Interviewer: The target is a sulfurtransferase from a Gammaproteobacteria bacterium.

Target sequence: MSASSTFTEDGFLRCPQSWSSDLAQEVATTLEIELTDEHWQVIRGVRSFYMRTGKSLSMRPLIRVVRNEVDANLGSSLQLARLFGHRTSRNVAMISGLPKPSDCI

Starting minibinder sequence: DIEKIRKYAREFIYILKILKELGEKSGSRLIKYLIDMLQEQFDEVVEEIIEAIETGNEEAFEEALKDLEELLEDALELLQYIKQQ

This is the structural model for those sequences.
Amino acid sequence: MSASSTFTEDGFLRCPQSWSSDLAQEVATTLEIELTDEHWQVIRGVRSFYMRTGKSLSMRPLIRVVRNEVDANLGSSLQLARLFGHRTSRNVAMISGLPKPSDCI
Amino acid sequence: DIEKIRKYAREFIYILKILKELGEKSGSRLIKYLIDMLQEQFDEVVEEIIEAIETGNEEAFEEALKDLEELLEDALELLQYIKQQ
């Protein structure tokens, strides 16, 4: 499988079920993000939410899910941007192997 | 309630103006990025509010009002963070 068939043109994993922690590390390296325990908490939380609901999260819902289901201390714009940098909700979805958030440009 | 929307929106706009002035003086790219992100989130919430009003969707309206309140809390958190720098 070529990289173009695995990822969309925008860089999102086409099949969320093919995701692995190794793939997350590869994507994060491309984004120049070093994954820490805090990152993995968010990644696991958003993947769990997606498996239950089918929803990939734009920024406000992402903050809410992290605050309510992962760790209240991580559920803010400041904390998530510290962890995932510029284009926060986009980078969370890319690393987590989830579809592009609907209001992400 | 429309009056709550106006109150929270006015407060957010005021805080965002202060943040933008502080961000101009800051050398932190993270702070400038966060200010831009807060502005983008506000624009999205305003669109959600307008749509909820136009469609008469009470559930969407209440959700947008909660988003606005939480966005105001995020702006206040950033302001406190900058003041501690």

Designer: All structures and outcomes here are computed predictions, and none has been confirmed by experiment.

Interviewer: Does E44L, in the binder's second helix, compromise predicted binding relative to the starting sequence?

Designer: No, it's a predicted improvement. E44 puts a negative charge near the target's D103, whereas leucine is neutral and just brushes that residue, so relief of repulsion is a likely reason. Binder M37 also trades target S77 for A81 and H86. This mutant becomes the parent sequence.

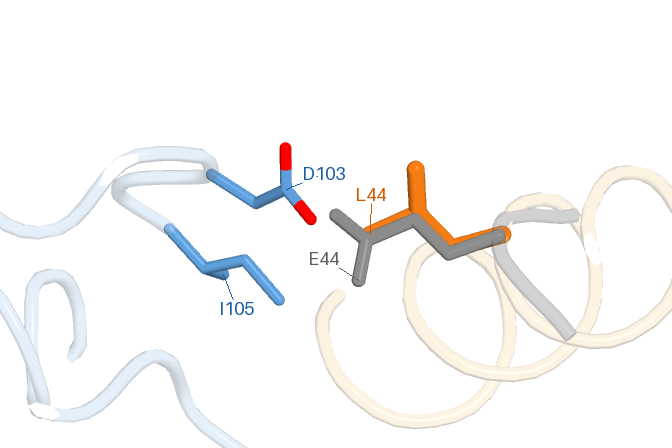
E44L beside target D103 and I105, with the old side chain gray, the new one orange and target residues blue. Throughout, dashed lines are the polar contacts of just the one model drawn; a bond that most other predictions lack is treated as absent in the text.

Interviewer: Do L71Q and D74T together, in the third helix, give the target a stronger predicted partner than the parent sequence?

Designer: No, a far weaker one, with no reliable modelled pose. In the parent sequence, L71 rests against target R60, while D74 forms salt bridges with R60 and R67 and hydrogen bonds with S77. Losing either the hydrophobic contact or the charge could be responsible.

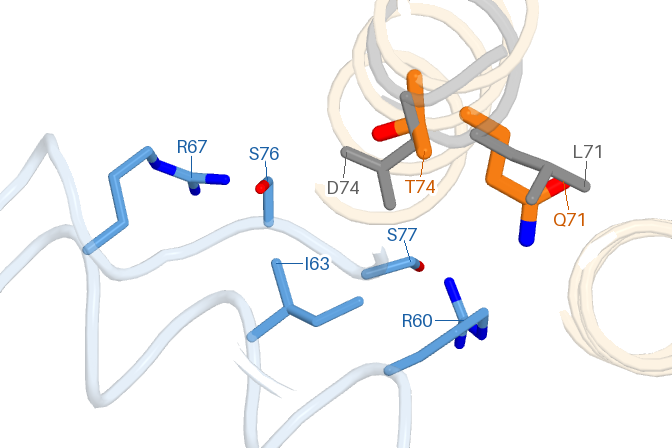
L71Q and D74T with target R60, R67 and S77.

Interviewer: Does Y81H, near the end of that helix, raise, lower or preserve predicted binding?

Designer: It lowers it sharply. Both rings lie against target L78, though binder L30 loses contact with target R82, and binder D74 with target S76. The smaller, more polar histidine may cover a leucine less well.

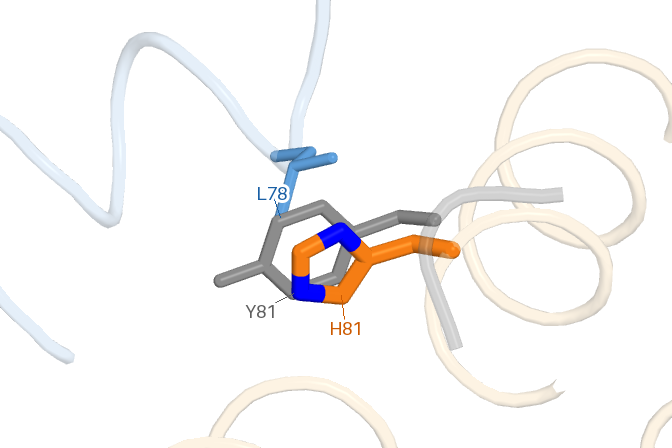
Y81H beside target L78.

Interviewer: Is predicted binding preserved, improved or reduced following D74N alone?

Designer: Greatly reduced, and the binder can't be placed with confidence. Asparagine keeps roughly aspartate's shape and can still hydrogen bond, but lacks its charge. That suggests the salt bridges to target R60 and R67 are central, consistent with the mutant containing D74T.

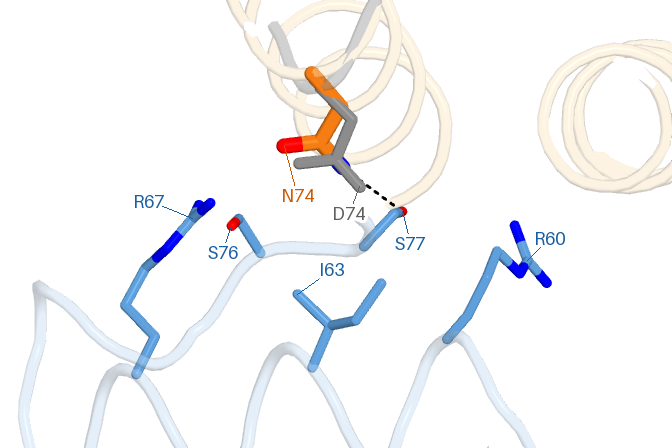
D74N with target R60, R67, S76 and S77.

Interviewer: Does the Y33W mutant, in the second helix, retain, exceed or fall short of the parent sequence's predicted binding?

Designer: It retains it. Tyrosine leans against target H86, and tryptophan does so too while reaching G85. There seems to be room for a larger ring but little reward, so Y33 stays.

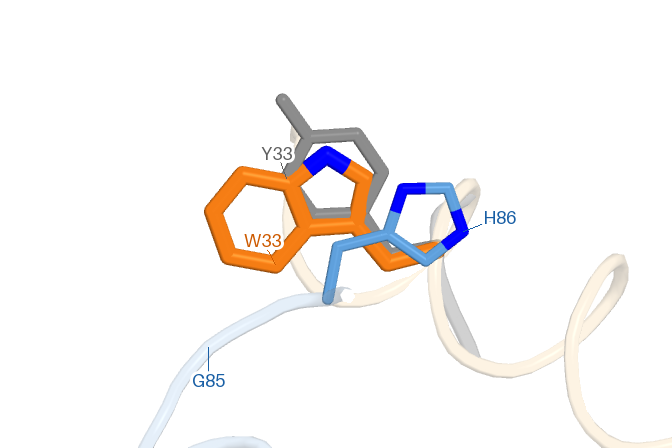
Y33W beside target G85 and H86.

Interviewer: Suppose I claim that L71G alone makes a better predicted binder. Do you agree?

Designer: I disagree; it's predicted to bind far worse, and its pose is uncertain. Glycine removes the side chain that meets target R60 and also tends to destabilize helices. Either effect could matter.

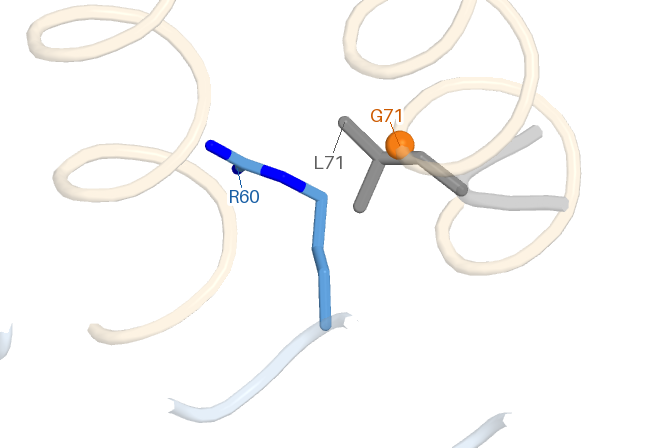
L71G beside target R60.

Interviewer: Does the neighboring substitution E70Q compromise predicted binding?

Designer: Yes, severely. E70 forms salt bridges with target R64 and R67, while glutamine merely rests against I63. Binder L30 and M37 lose contacts as well. As at position 74, an amide appears to be a poor replacement for an acid facing these arginines.

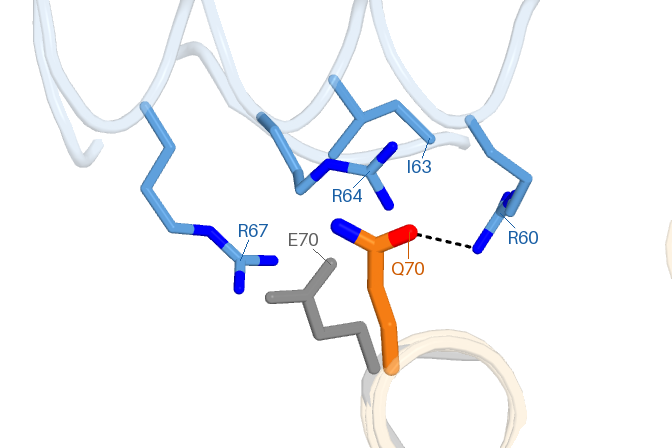
E70Q with target I63, R64 and R67.

Interviewer: Would L34F with Q41M, both in the second helix, give the target a stronger predicted partner?

Designer: No, a much weaker one, without a dependable pose. L34 fits against target S77, L78 and A81, and Q41 touches M59 and hydrogen bonds to R60 and S77. Phenylalanine may crowd its site, and methionine can't replace those bonds, but this mutant doesn't separate the effects.

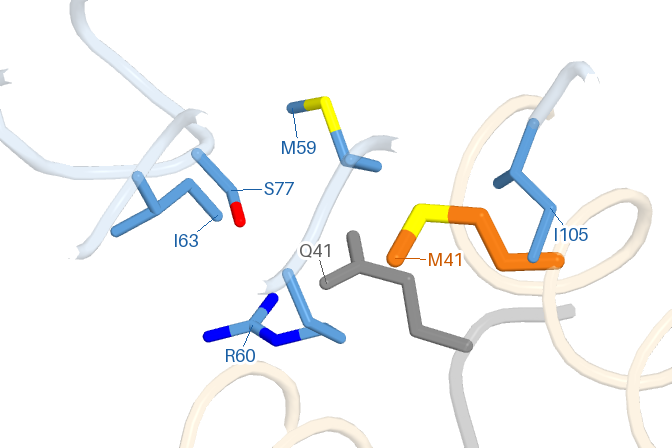
Q41M with target M59, R60 and S77.

Interviewer: Does combining K66E and L71A, in the third helix, raise, lower or preserve predicted binding?

Designer: It lowers it greatly, leaving the binder's placement unresolved. K66 sits near the similarly charged target R64, so glutamate would seem suitable, but alanine removes most of the leucine that meets target R60. Given L71G, I suspect position 71, though K66E isn't tested alone.

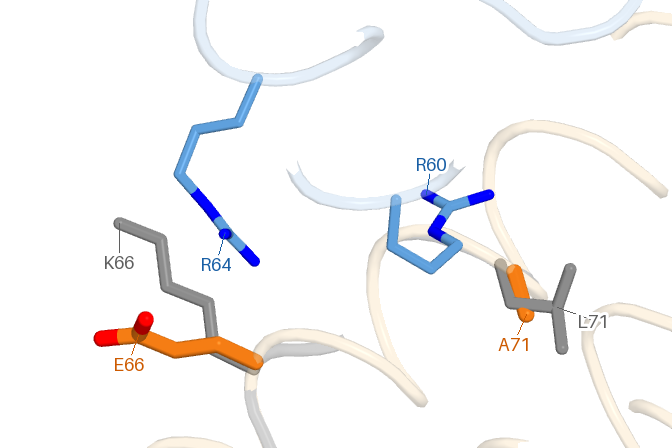
K66E and L71A laid onto the parent sequence's pose, with target R60 and R64.

Interviewer: Following E40Q, in the second helix, is predicted binding preserved, improved or reduced?

Designer: Greatly improved. E40 has no consistent target contact, whereas glutamine grazes target I105, which binder M37 now reaches too. Removing a charge may help the helix settle there, but such small contact changes hardly explain so large a gain. The parent sequence now carries E44L and E40Q.

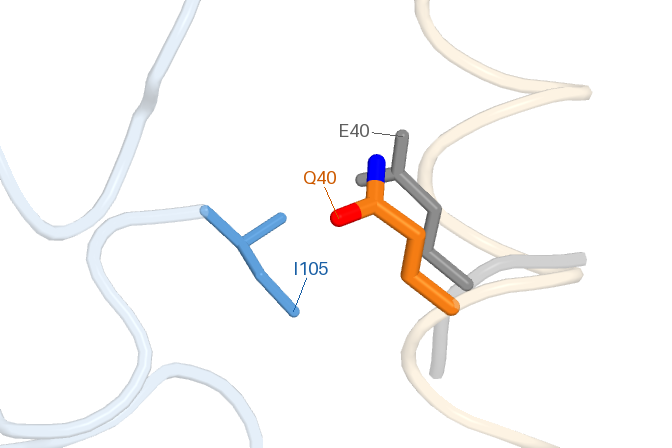
E40Q beside target I105.

Interviewer: Does a mutant with Y33N and the reversion L44E retain, exceed or fall short of that predicted binding?

Designer: It falls far short. Asparagine still touches target H86 but offers no aromatic surface, and glutamate brings back the negative charge near target D103. Binder L30 loses target R82, and binder M37 loses target I105. The result agrees with the earlier benefit of E44L, but Y33N's share is unknown.

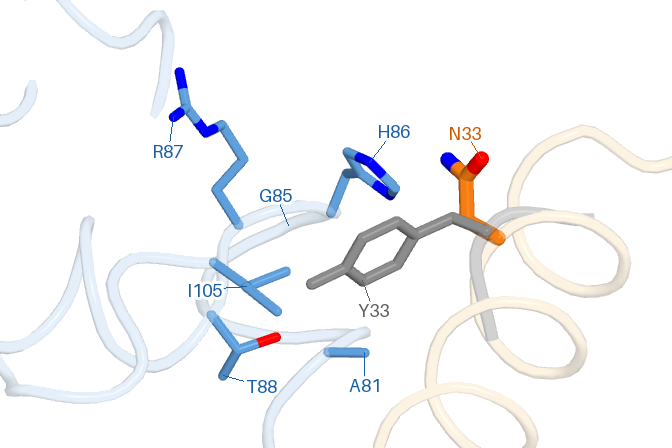
Y33N with target G85, H86, R87 and T88.

Interviewer: My next claim is that K66Q makes a better predicted binder than the parent sequence. Agree or disagree?

Designer: Disagree; it's predicted to be about equal. Glutamine removes the positive charge near target R64 and makes only glancing contact with it. That repulsion apparently costs little, perhaps because a flexible lysine can turn toward solvent. K66 stays.

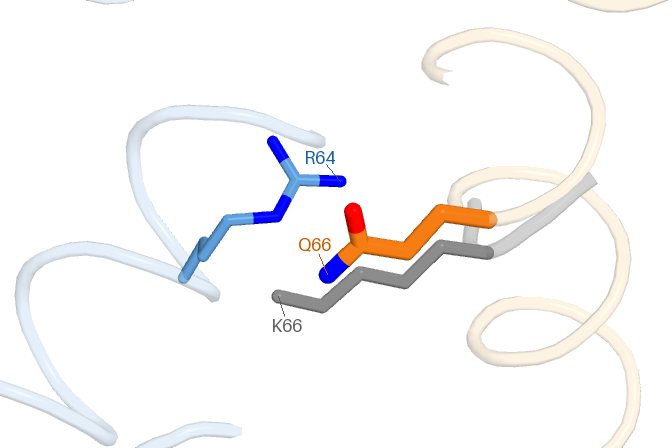
K66Q beside target R64.

Interviewer: Does Q41Y compromise predicted binding?

Designer: Yes, heavily. Tyrosine still meets target R60, but gives up glutamine's hydrogen bonds to R60 and S77 and its contact with M59. Binder D74 also loses its hydrogen bond to the backbone of target S77. The bulky ring probably disturbs a polar network shared by both binder helices.

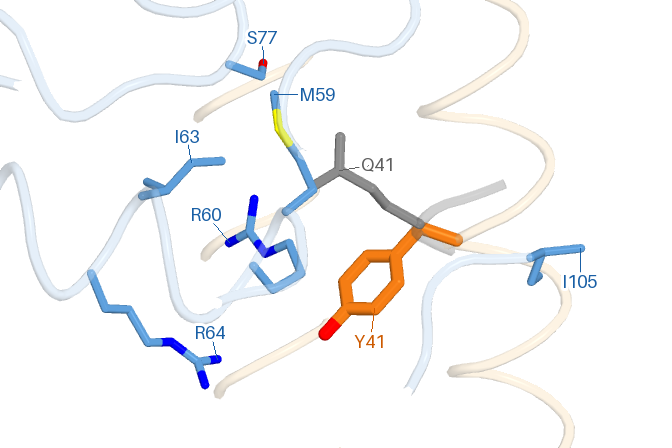
Q41Y with target M59, R60 and S77.

Interviewer: Could you check whether E63S, in the third helix, gives the target a stronger predicted partner?

Designer: No, an equivalent one, so it isn't kept. E63 forms a salt bridge with target R64, while serine makes no lasting contact. Binder D67 and E70 also pair with that arginine, which may make this bridge dispensable.

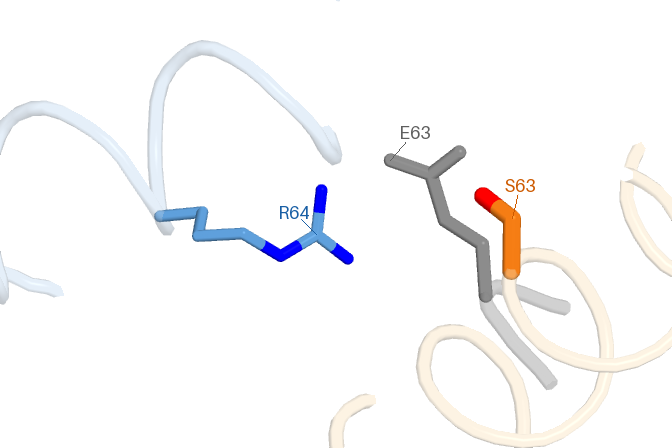
E63S beside target R64.

Interviewer: Do L34V and I50K, both in the second helix, raise, lower or preserve predicted binding?

Designer: They raise it. Valine keeps leucine's contacts with target S77 and L78 but no longer reaches A81, and binder L30 takes up contact with target L78 as binder E77 loses it. Position 50 has no steady target contact with either residue. A smaller side chain at 34 may allow a snugger fit, but an indirect effect of I50K can't be excluded. Both join the parent sequence.

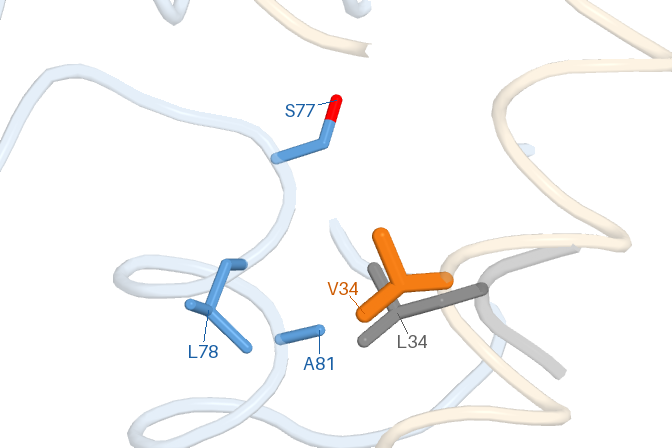
L34V with target S77, L78 and A81.

Interviewer: Is predicted binding preserved, improved or reduced by the reversion Q40E?

Designer: Preserved. Glutamate lies against target I105 as glutamine does, although binder D36 loses a hydrogen bond to target H86. The earlier advantage of glutamine may therefore depend on the surrounding sequence, and it can't be a simple rule about charge. Q40 stays.

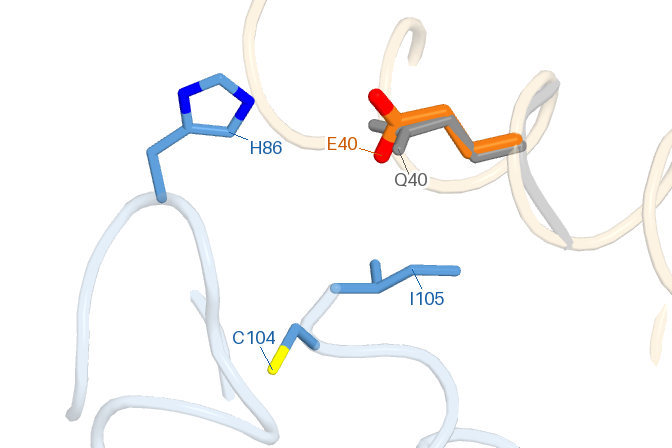
Q40E with target H86, C104 and I105.

Interviewer: Which design is best overall?

Designer: The one carrying L34V, E40Q, E44L and I50K. It has a confidently modelled interface and is predicted to bind far better than the starting sequence.

Final sequence: DIEKIRKYAREFIYILKILKELGEKSGSRLIKYVIDMLQQQFDLVVEEIKEAIETGNEEAFEEALKDLEELLEDALELLQYIKQQ

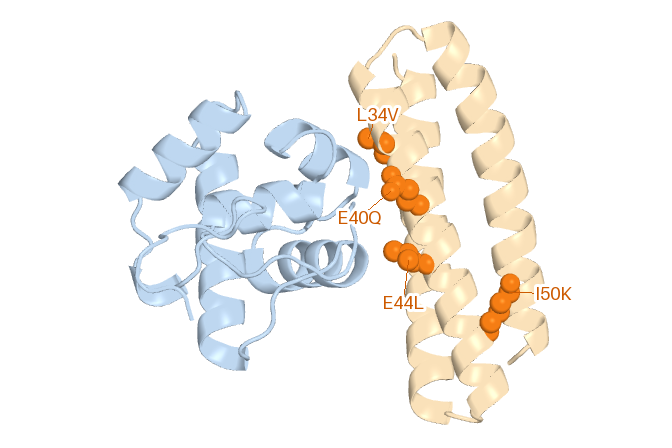
The whole final complex, with the target pale blue, the binder pale orange and side chains that differ from the start as orange spheres.

Interviewer: What does this target want from a binder?

Designer: The predictions favor acids at binder positions 70 and 74, facing the target's R60, R64 and R67, supported by leucine at 71 against R60 and glutamine at 41 hydrogen bonding to R60 and S77. Around target L78 and A81, they favor hydrophobic cover from binder L30, M37, Y81 and a compact residue such as valine at 34. Binder position 44 does better with leucine than with an acid near target D103.

There is more freedom at binder position 33, which accepts tyrosine or tryptophan, at 63 and 66, and, in the final design, at 40. The changes to avoid, according to the predictions, are neutralizing E70 or D74, stripping the side chain from L71, putting a bulky ring at 41 and replacing Y81 with a smaller, more polar ring.